Biochemist: The target is the bacterial medium/long-chain acyl-CoA thioesterase YigI: MRLLDAGEGWCETEIEIGQQHEQQDGFIHAGVQATMADHSAGTAAATLIRPGQYVLTVEFKINLLRPAKGKQLRCRAEVLRPGKTLTVVESSLLTEKLVSKATVTIAVLDK

The starting binder is an antibody Fv: VH: QITLKESGPTLVKPTQTLTLTCTFSGFSDDDTVYSDSWIRQPPGKALEWLALITSVDRKNNNPSLKSRLTVTKDTSKNQVVLTMTNMDPVDTATYYCARKPIFSGLQYWGQGTLVTVSS VL: DIQMTQSPSSLSTSVGDRVTITCRASQGIIYHLAWYQQKPGKAPKLLIYEASKLQSGVASRFSGSGSGTDFTFTISSLQPEDVATYFCQQDYGYIYTFGQGTKLEIK

This is the structural model for those sequences.
Amino acid sequence: MRLLDAGEGWCETEIEIGQQHEQQDGFIHAGVQATMADHSAGTAAATLIRPGQYVLTVEFKINLLRPAKGKQLRCRAEVLRPGKTLTVVESSLLTEKLVSKATVTIAVLDK
Amino acid sequence: QITLKESGPTLVKPTQTLTLTCTFSGFSDDDTVYSDSWIRQPPGKALEWLALITSVDRKNNNPSLKSRLTVTKDTSKNQVVLTMTNMDPVDTATYYCARKPIFSGLQYWGQGTLVTVSS
Amino acid sequence: DIQMTQSPSSLSTSVGDRVTITCRASQGIIYHLAWYQQKPGKAPKLLIYEASKLQSGVASRFSGSGSGTDFTFTISSLQPEDVATYFCQQDYGYIYTFGQGTKLEIK
Repeated sequence: MRLLDAGEGWCETEIEIGQQHEQQDGFIHAGVQATMADHSAGTAAATLIRPGQYVLTVEFKINLLRPAKGKQLRCRAEVLRPGKTLTVVESSLLTEKLVSKATVTIAVLDK
Repeated sequence: QITLKESGPTLVKPTQTLTLTCTFSGFSDDDTVYSDSWIRQPPGKALEWLALITSVDRKNNNPSLKSRLTVTKDTSKNQVVLTMTNMDPVDTATYYCARKPIFSGLQYWGQGTLVTVSS
Repeated sequence: DIQMTQSPSSLSTSVGDRVTITCRASQGIIYHLAWYQQKPGKAPKLLIYEASKLQSGVASRFSGSGSGTDFTFTISSLQPEDVATYFCQQDYGYIYTFGQGTKLEIK
């Protein structure tokens, strides 16, 4: 997974899909999508924290909206609500179309 | 069929506030990740990006104009509204709205509306 | 903000010729660059996005290349219908900037 772009409260990421990312029928595993959504959300939240802070996921929900197939999977993660201790992020995953969407709640913690 | 249409006054007096509305139609319910921009072009001159609003209500304005610009969205009407304060004759231009789907360019454009600022 | 310097400002050449237009960003934008064609009285039309990706329905004689700060737009064989003004545009982050445009004419 690689970072394509980032700004204050957002990031865009990509995975080049190989066989290890696919279930037996050639669709991208739900676990791959979930991991990408979570990691990208944490990255987006991390753009808003101060030095000496870090982020951890508290909970998330992912909706698998379409069968996911393609050579590339891209994610846009965007902070919906920043907070001192909790930050809510939305991750949208696309091949050519939106395939899944997650809401991720992230704790902002001091080291 | 996908269309974008700018609407609003074509003649505005100096110091007045311009309000332009962009109406979107023909987009799928699945097209949920995008940004909508306002762009202007003075006659014979370059394109100038003004402002955007995203599908999750993130907003940004051109820094050179930021205090003059407000962009809002009315999802129930499929509309995006630009308000630009303190109009001046130098603001005479064709005003476009455009939609950028995520991971693309400004793919969809309205036809534009000429706004003349004159006494 | 990221300035986009487009070159040349105008270009006159013959049908069948190869056309090259360059665009330079004042800072790195990776591949977050698009190219647009605009004919008089019309809205711009997206030709190239992400520096090198051809928009659906756009003729294959149009191409783009580059990354970082230096970008090139090419028409492999100029056609009469390609007479237009061409703009580059960066979309790195959410403050966009257009180049000043290149007016393309046929001799």

What does the site look like?

Structural biologist: It lies mostly on the target's β-strands, where charged Asp5, Glu12, Arg74, Arg76 and Glu78 mix with hydrophobic Trp10, Leu80 and Leu94. Loops add Arg66 and Leu98. I label antibody residues heavy or light, and numbering is sequential along each chain. All the structures and changes in binding here are predictions, not measurements. Each candidate is compared with the baseline, the best design so far.

Biochemist: What does light Gly93→Trp do in CDR-L3?

Structural biologist: It is predicted to be damaging. The glycine just grazes target Asp5 and Trp10, and with tryptophan the antibody cannot be placed reliably. There may be too little room for an indole, or the loop may need glycine's flexibility.

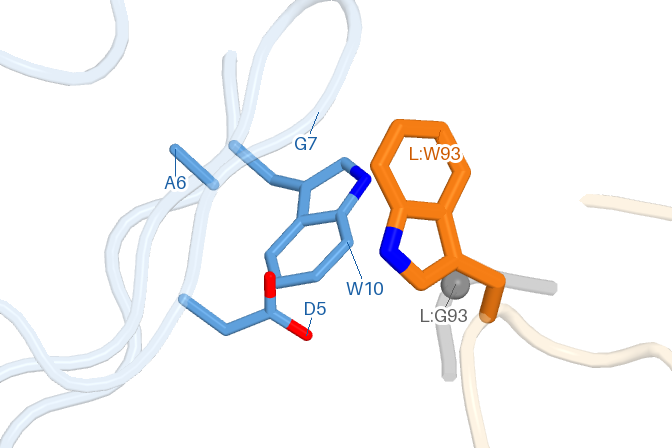
Light Gly93→Trp, with the old residue in gray, the new one in orange, and target Asp5, Ala6, Gly7 and Trp10 in blue. In every panel, a dashed line is a polar contact in that particular model; some don't hold up in repeat predictions, and the text doesn't count them.

Biochemist: And heavy Asp30→Asn, in CDR-H1?

Structural biologist: Predicted binding is reduced. The aspartate rests against target Arg66 and forms a salt bridge with it. Asparagine keeps the shape but removes the charge, a likely cause, although the variant's pose is uncertain.

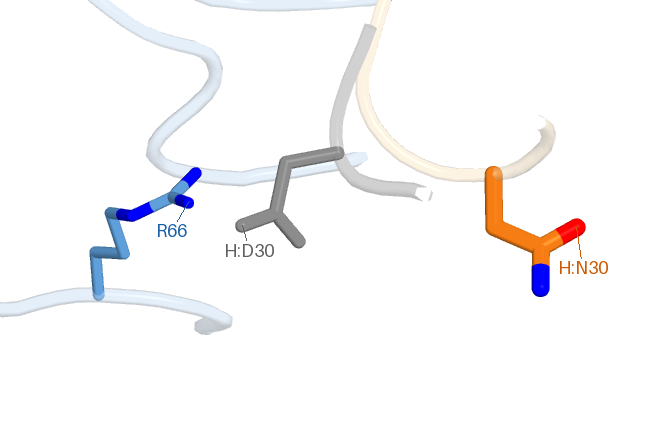
Heavy Asp30→Asn, overlaid on the baseline pose beside target Arg66.

Biochemist: How does heavy Phe103→Asp fare in CDR-H3?

Structural biologist: It scores below the baseline. The phenyl ring lies against target Glu12, Arg74 and Leu94. No dependable pose emerges with aspartate, but it presumably gives up that packing and brings a negative charge near Glu12.

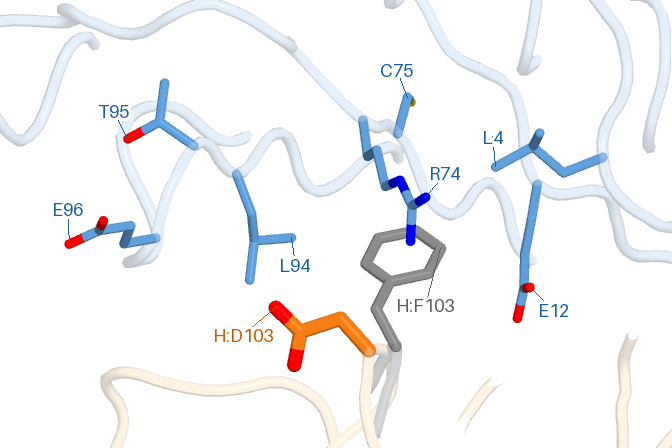
Heavy Phe103→Asp, overlaid on the baseline pose near target Glu12, Arg74 and Leu94.

Biochemist: What about light Tyr94→Trp, in CDR-L3?

Structural biologist: That is expected to hurt. The tyrosine packs against target Trp10 and Arg76 and hydrogen-bonds to the arginine. Tryptophan's placement is unresolved, but its larger ring system may be hard to fit there.

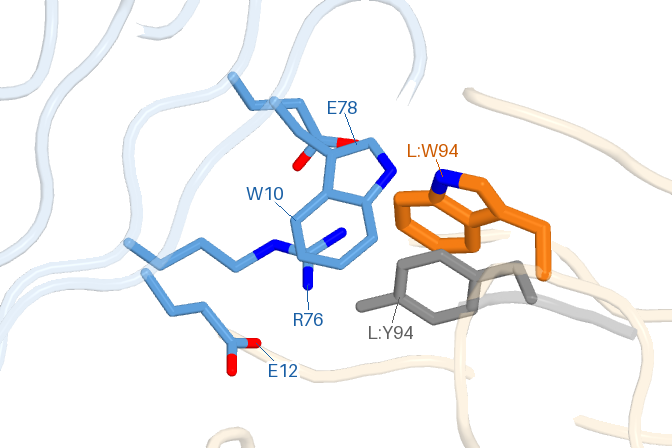
Light Tyr94→Trp with target Trp10, Glu12, Arg76 and Glu78.

Biochemist: And heavy Ser55→Gln, in CDR-H2?

Structural biologist: It is predicted to be advantageous, and this candidate becomes the baseline. Neither residue keeps a consistent contact with the target, so any effect seems indirect. The salt bridge to target Arg66 passes from heavy Asp30 to heavy Asp31, light Gly93 gains a backbone hydrogen bond to target Asp5, and heavy Thr32 loses its hydrogen bond to target Lys101. How glutamine brings this about is unclear.

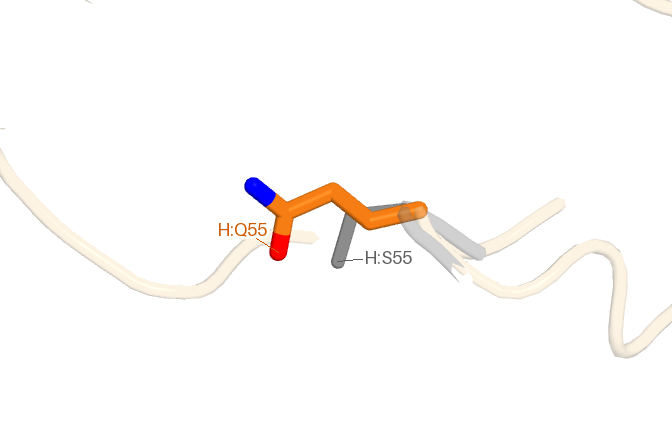
Heavy Ser55→Gln, with no target residue near enough to be drawn.

Biochemist: What happens with heavy Ile102→Leu, in CDR-H3?

Structural biologist: Predicted binding is sharply reduced. Isoleucine sits against target Arg76 and Leu94, whereas the leucine variant has no trustworthy pose. The two are isomers of similar hydrophobicity, so branching at the β-carbon probably matters for the fit or the loop's shape.

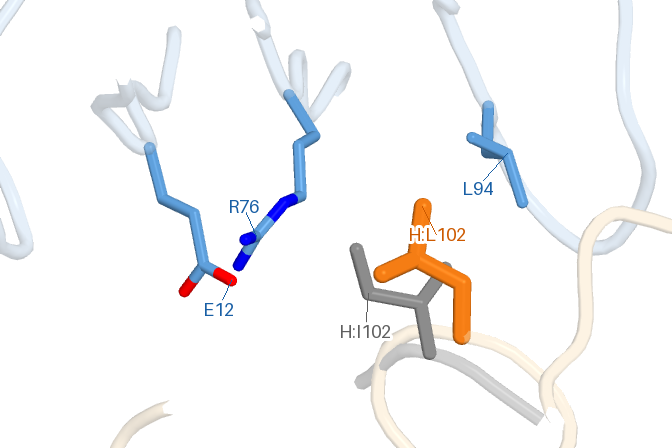
Heavy Ile102→Leu with target Glu12, Arg76 and Leu94.

Biochemist: And light Glu50→Gln, in CDR-L2?

Structural biologist: It is predicted to be strongly deleterious. Glutamate forms a salt bridge with target Arg74, and with glutamine the complex is poorly defined. Light Lys53 also lies near that arginine, so removing the acid may both break an ion pair and leave two positive charges uncompensated.

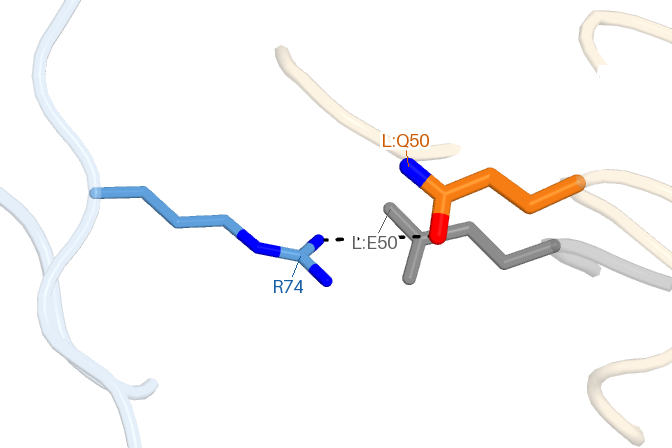
Light Glu50→Gln beside target Arg74.

Biochemist: What does heavy Phe103→Tyr do?

Structural biologist: It scores far below the baseline, where the ring contacts target Glu12 and Arg74. The tyrosine variant cannot be positioned with confidence. Its hydroxyl may clash or be buried without a partner. Together with the aspartate result, this suggests a preference for a nonpolar ring.

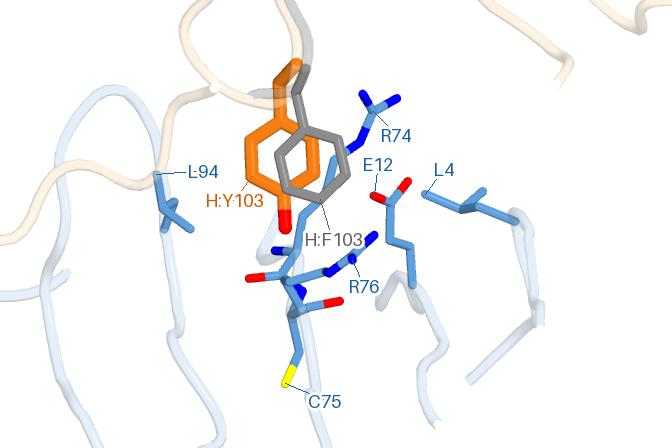
Heavy Phe103→Tyr, overlaid on the baseline pose near target Glu12, Arg74 and Leu94.

Biochemist: How about light Tyr94→Gly?

Structural biologist: Predicted binding is greatly improved, and the substitution joins heavy Gln55 in the baseline. Tyrosine's packing against target Trp10 and Arg76 goes, as does its hydrogen bond, and glycine only skims Trp10. Meanwhile, heavy Thr54 gains packing and a hydrogen bond with target Glu78, and heavy Arg58 settles against Trp10. I infer that removing bulk lets CDR-H2 seat better, which also fits the tryptophan result. A side chain can make plausible contacts and still cost more than it contributes.

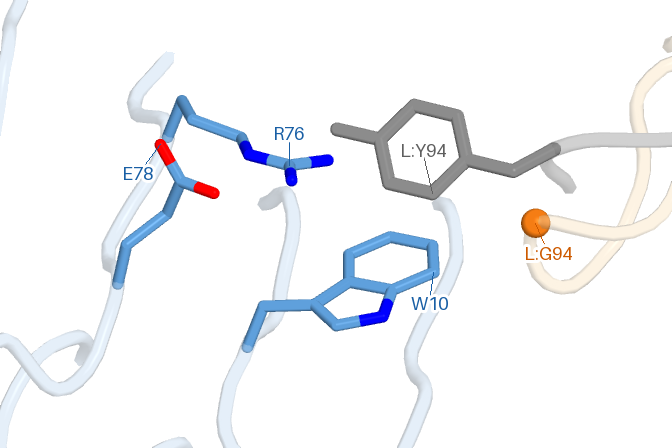
Light Tyr94→Gly with target Trp10, Arg76 and Glu78.

Biochemist: And heavy Ser35→Ile, in CDR-H1?

Structural biologist: That is expected to help, and it is carried forward too. Serine has no lasting target contact, while isoleucine lightly touches target Arg76. Elsewhere, heavy Asp30 gains a backbone hydrogen bond to target Arg66, and the backbones of heavy Asp31 and target Leu98 form another. Heavy Arg58 now packs against target Glu78, but loses its salt bridge there, its hydrogen bond to the Gly9 backbone and its contact with Trp10. Isoleucine may act mainly by supporting the heavy-chain loops.

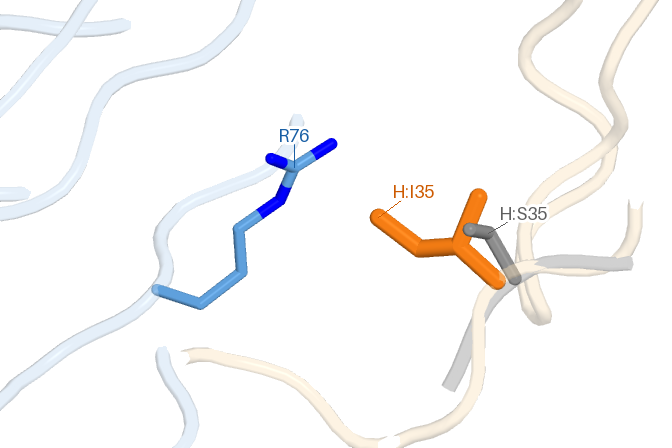
Heavy Ser35→Ile beside target Arg76.

Biochemist: What about heavy Ile35→Tyr at the same position?

Structural biologist: It is predicted to be severely damaging. Where isoleucine only brushes target Arg76, tyrosine packs against it and hydrogen-bonds to both Arg76 and Glu12. These added contacts do not explain the loss. Perhaps accommodating the large ring costs more than they return.

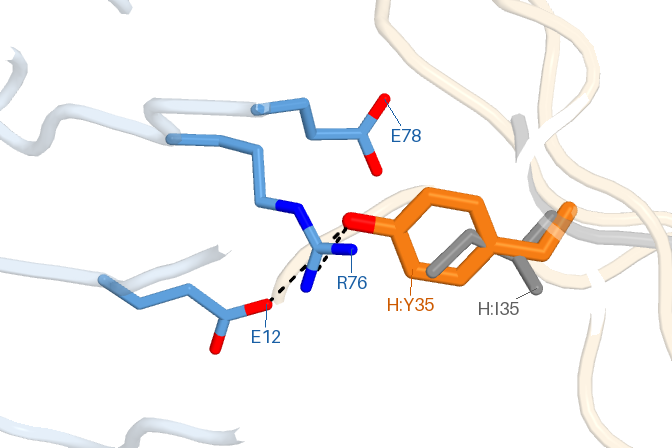
Heavy Ile35→Tyr with target Glu12, Arg76 and Glu78.

Biochemist: And heavy Ile35→Leu?

Structural biologist: Predicted binding is essentially unchanged, so isoleucine stays. Both make the same glancing contact with target Arg76. A medium-sized aliphatic side chain seems sufficient, without the sensitivity to branching seen at heavy position 102.

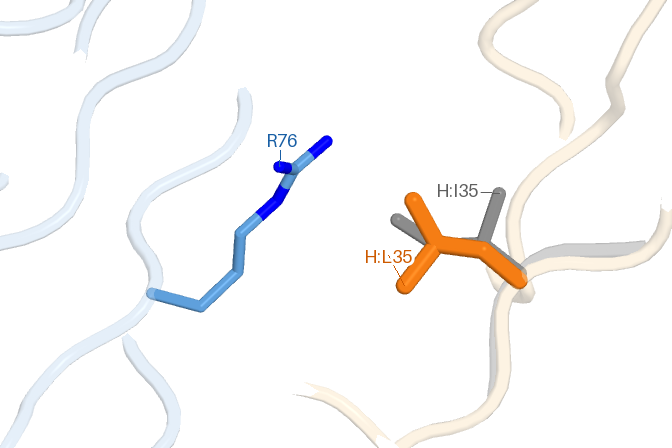
Heavy Ile35→Leu beside target Arg76.

Biochemist: How does heavy Thr32→Ser fare in CDR-H1?

Structural biologist: It is predicted to be neutral, and the baseline stands. Either residue just reaches target Leu94 and Leu98, so threonine's methyl group appears dispensable. Heavy Phe103 picks up a contact with target Cys75, with no evident benefit.

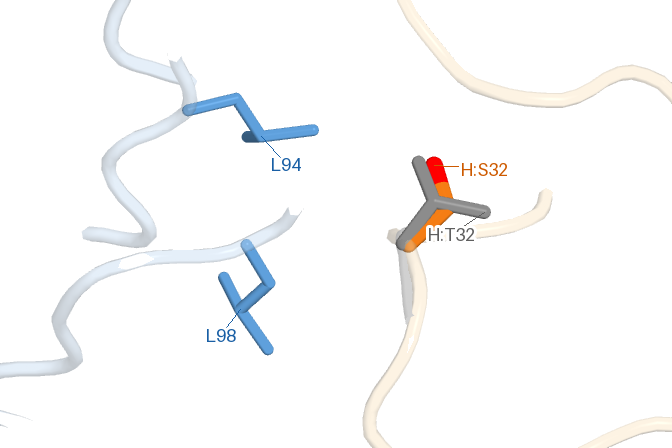
Heavy Thr32→Ser with target Leu94 and Leu98.

Biochemist: And light Tyr31→Val, in CDR-L1?

Structural biologist: It scores about level with the baseline and is not kept. Tyrosine makes only marginal contact with target Arg2, Leu4 and Arg74, and valine makes none that persists. The ring probably contributes little.

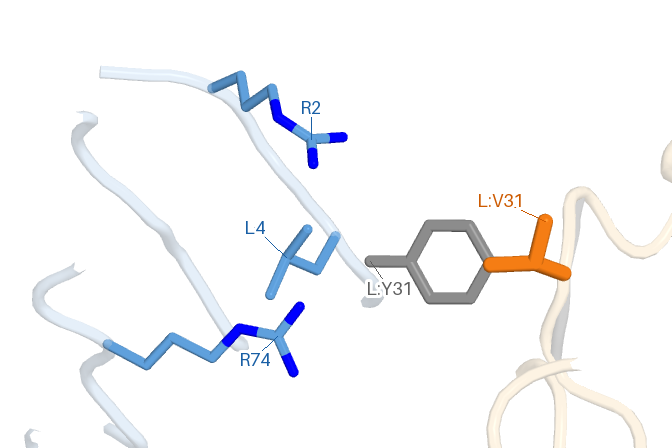
Light Tyr31→Val with target Arg2, Leu4 and Arg74.

Biochemist: What does heavy Arg58→Tyr do in CDR-H2?

Structural biologist: It is expected to hurt. In the baseline, arginine hydrogen-bonds to the backbone of target Glu8 and Val79 and lies against Gly9 and Glu78. Tyrosine instead packs against target Trp10 and hydrogen-bonds to it. That is apparently a poor exchange for arginine's reach and multiple donors, which suit backbone carbonyls.

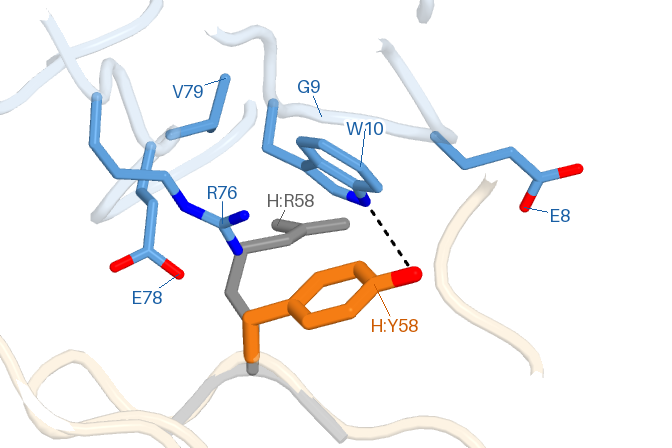
Heavy Arg58→Tyr near target Glu8, Gly9, Trp10, Glu78 and Val79.

Biochemist: And light Tyr92→Phe, in CDR-L3?

Structural biologist: It is predicted to be tolerated, with no clear gain, so tyrosine remains. Both rings rest against target Asp5, which suggests the hydroxyl is unnecessary.

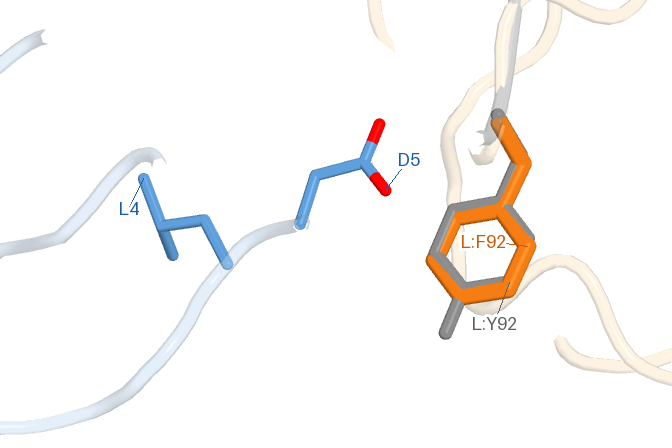
Light Tyr92→Phe with target Leu4 and Asp5.

Biochemist: Which design comes out best overall?

Structural biologist: The one combining heavy Ser55→Gln, light Tyr94→Gly and heavy Ser35→Ile. Its predicted binding is greatly improved over the start, and its interface is modelled with confidence. Its sequence is: VH: QITLKESGPTLVKPTQTLTLTCTFSGFSDDDTVYIDSWIRQPPGKALEWLALITQVDRKNNNPSLKSRLTVTKDTSKNQVVLTMTNMDPVDTATYYCARKPIFSGLQYWGQGTLVTVSS VL: DIQMTQSPSSLSTSVGDRVTITCRASQGIIYHLAWYQQKPGKAPKLLIYEASKLQSGVASRFSGSGSGTDFTFTISSLQPEDVATYFCQQDYGGIYTFGQGTKLEIK

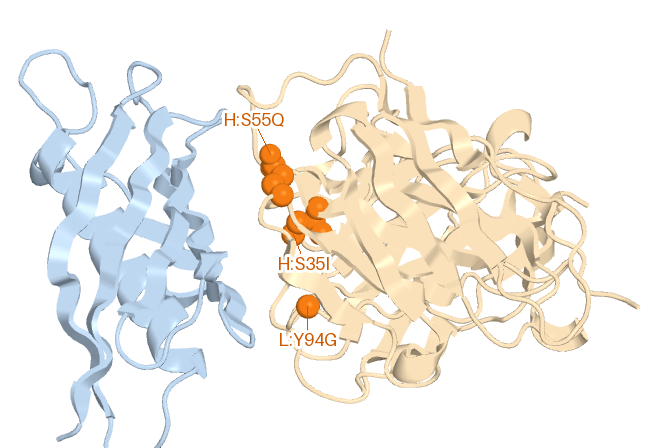
The whole final complex, with the target in pale blue, the binder in pale orange and the side chains that differ from the start as orange spheres.

Biochemist: So what does this target want from a binder?

Structural biologist: The predictions favor closely fitted nonpolar side chains in CDR-H3: heavy Ile102 against target Arg76 and Leu94, and heavy Phe103 against target Glu12 and Arg74. They favor acids facing two target arginines, with light Glu50 at Arg74 and heavy Asp30 and Asp31 around Arg66. In CDR-H2, heavy Arg58 supplies donors to the target backbone, while heavy Thr54 and Val56 cover target Glu78 and Leu80. At light position 92, either tyrosine or phenylalanine serves against target Asp5.

They also favor three choices with little direct contact: glycine at light 94, glutamine at heavy 55, and isoleucine or leucine at heavy 35. Heavy 32 and light 31 appear more forgiving. The predictions argue against large aromatics at light 93, light 94 or heavy 35, tyrosine at heavy 58, and neutralizing light Glu50 or heavy Asp30. At heavy 102 and 103, even the conservative substitutions are expected to hurt badly.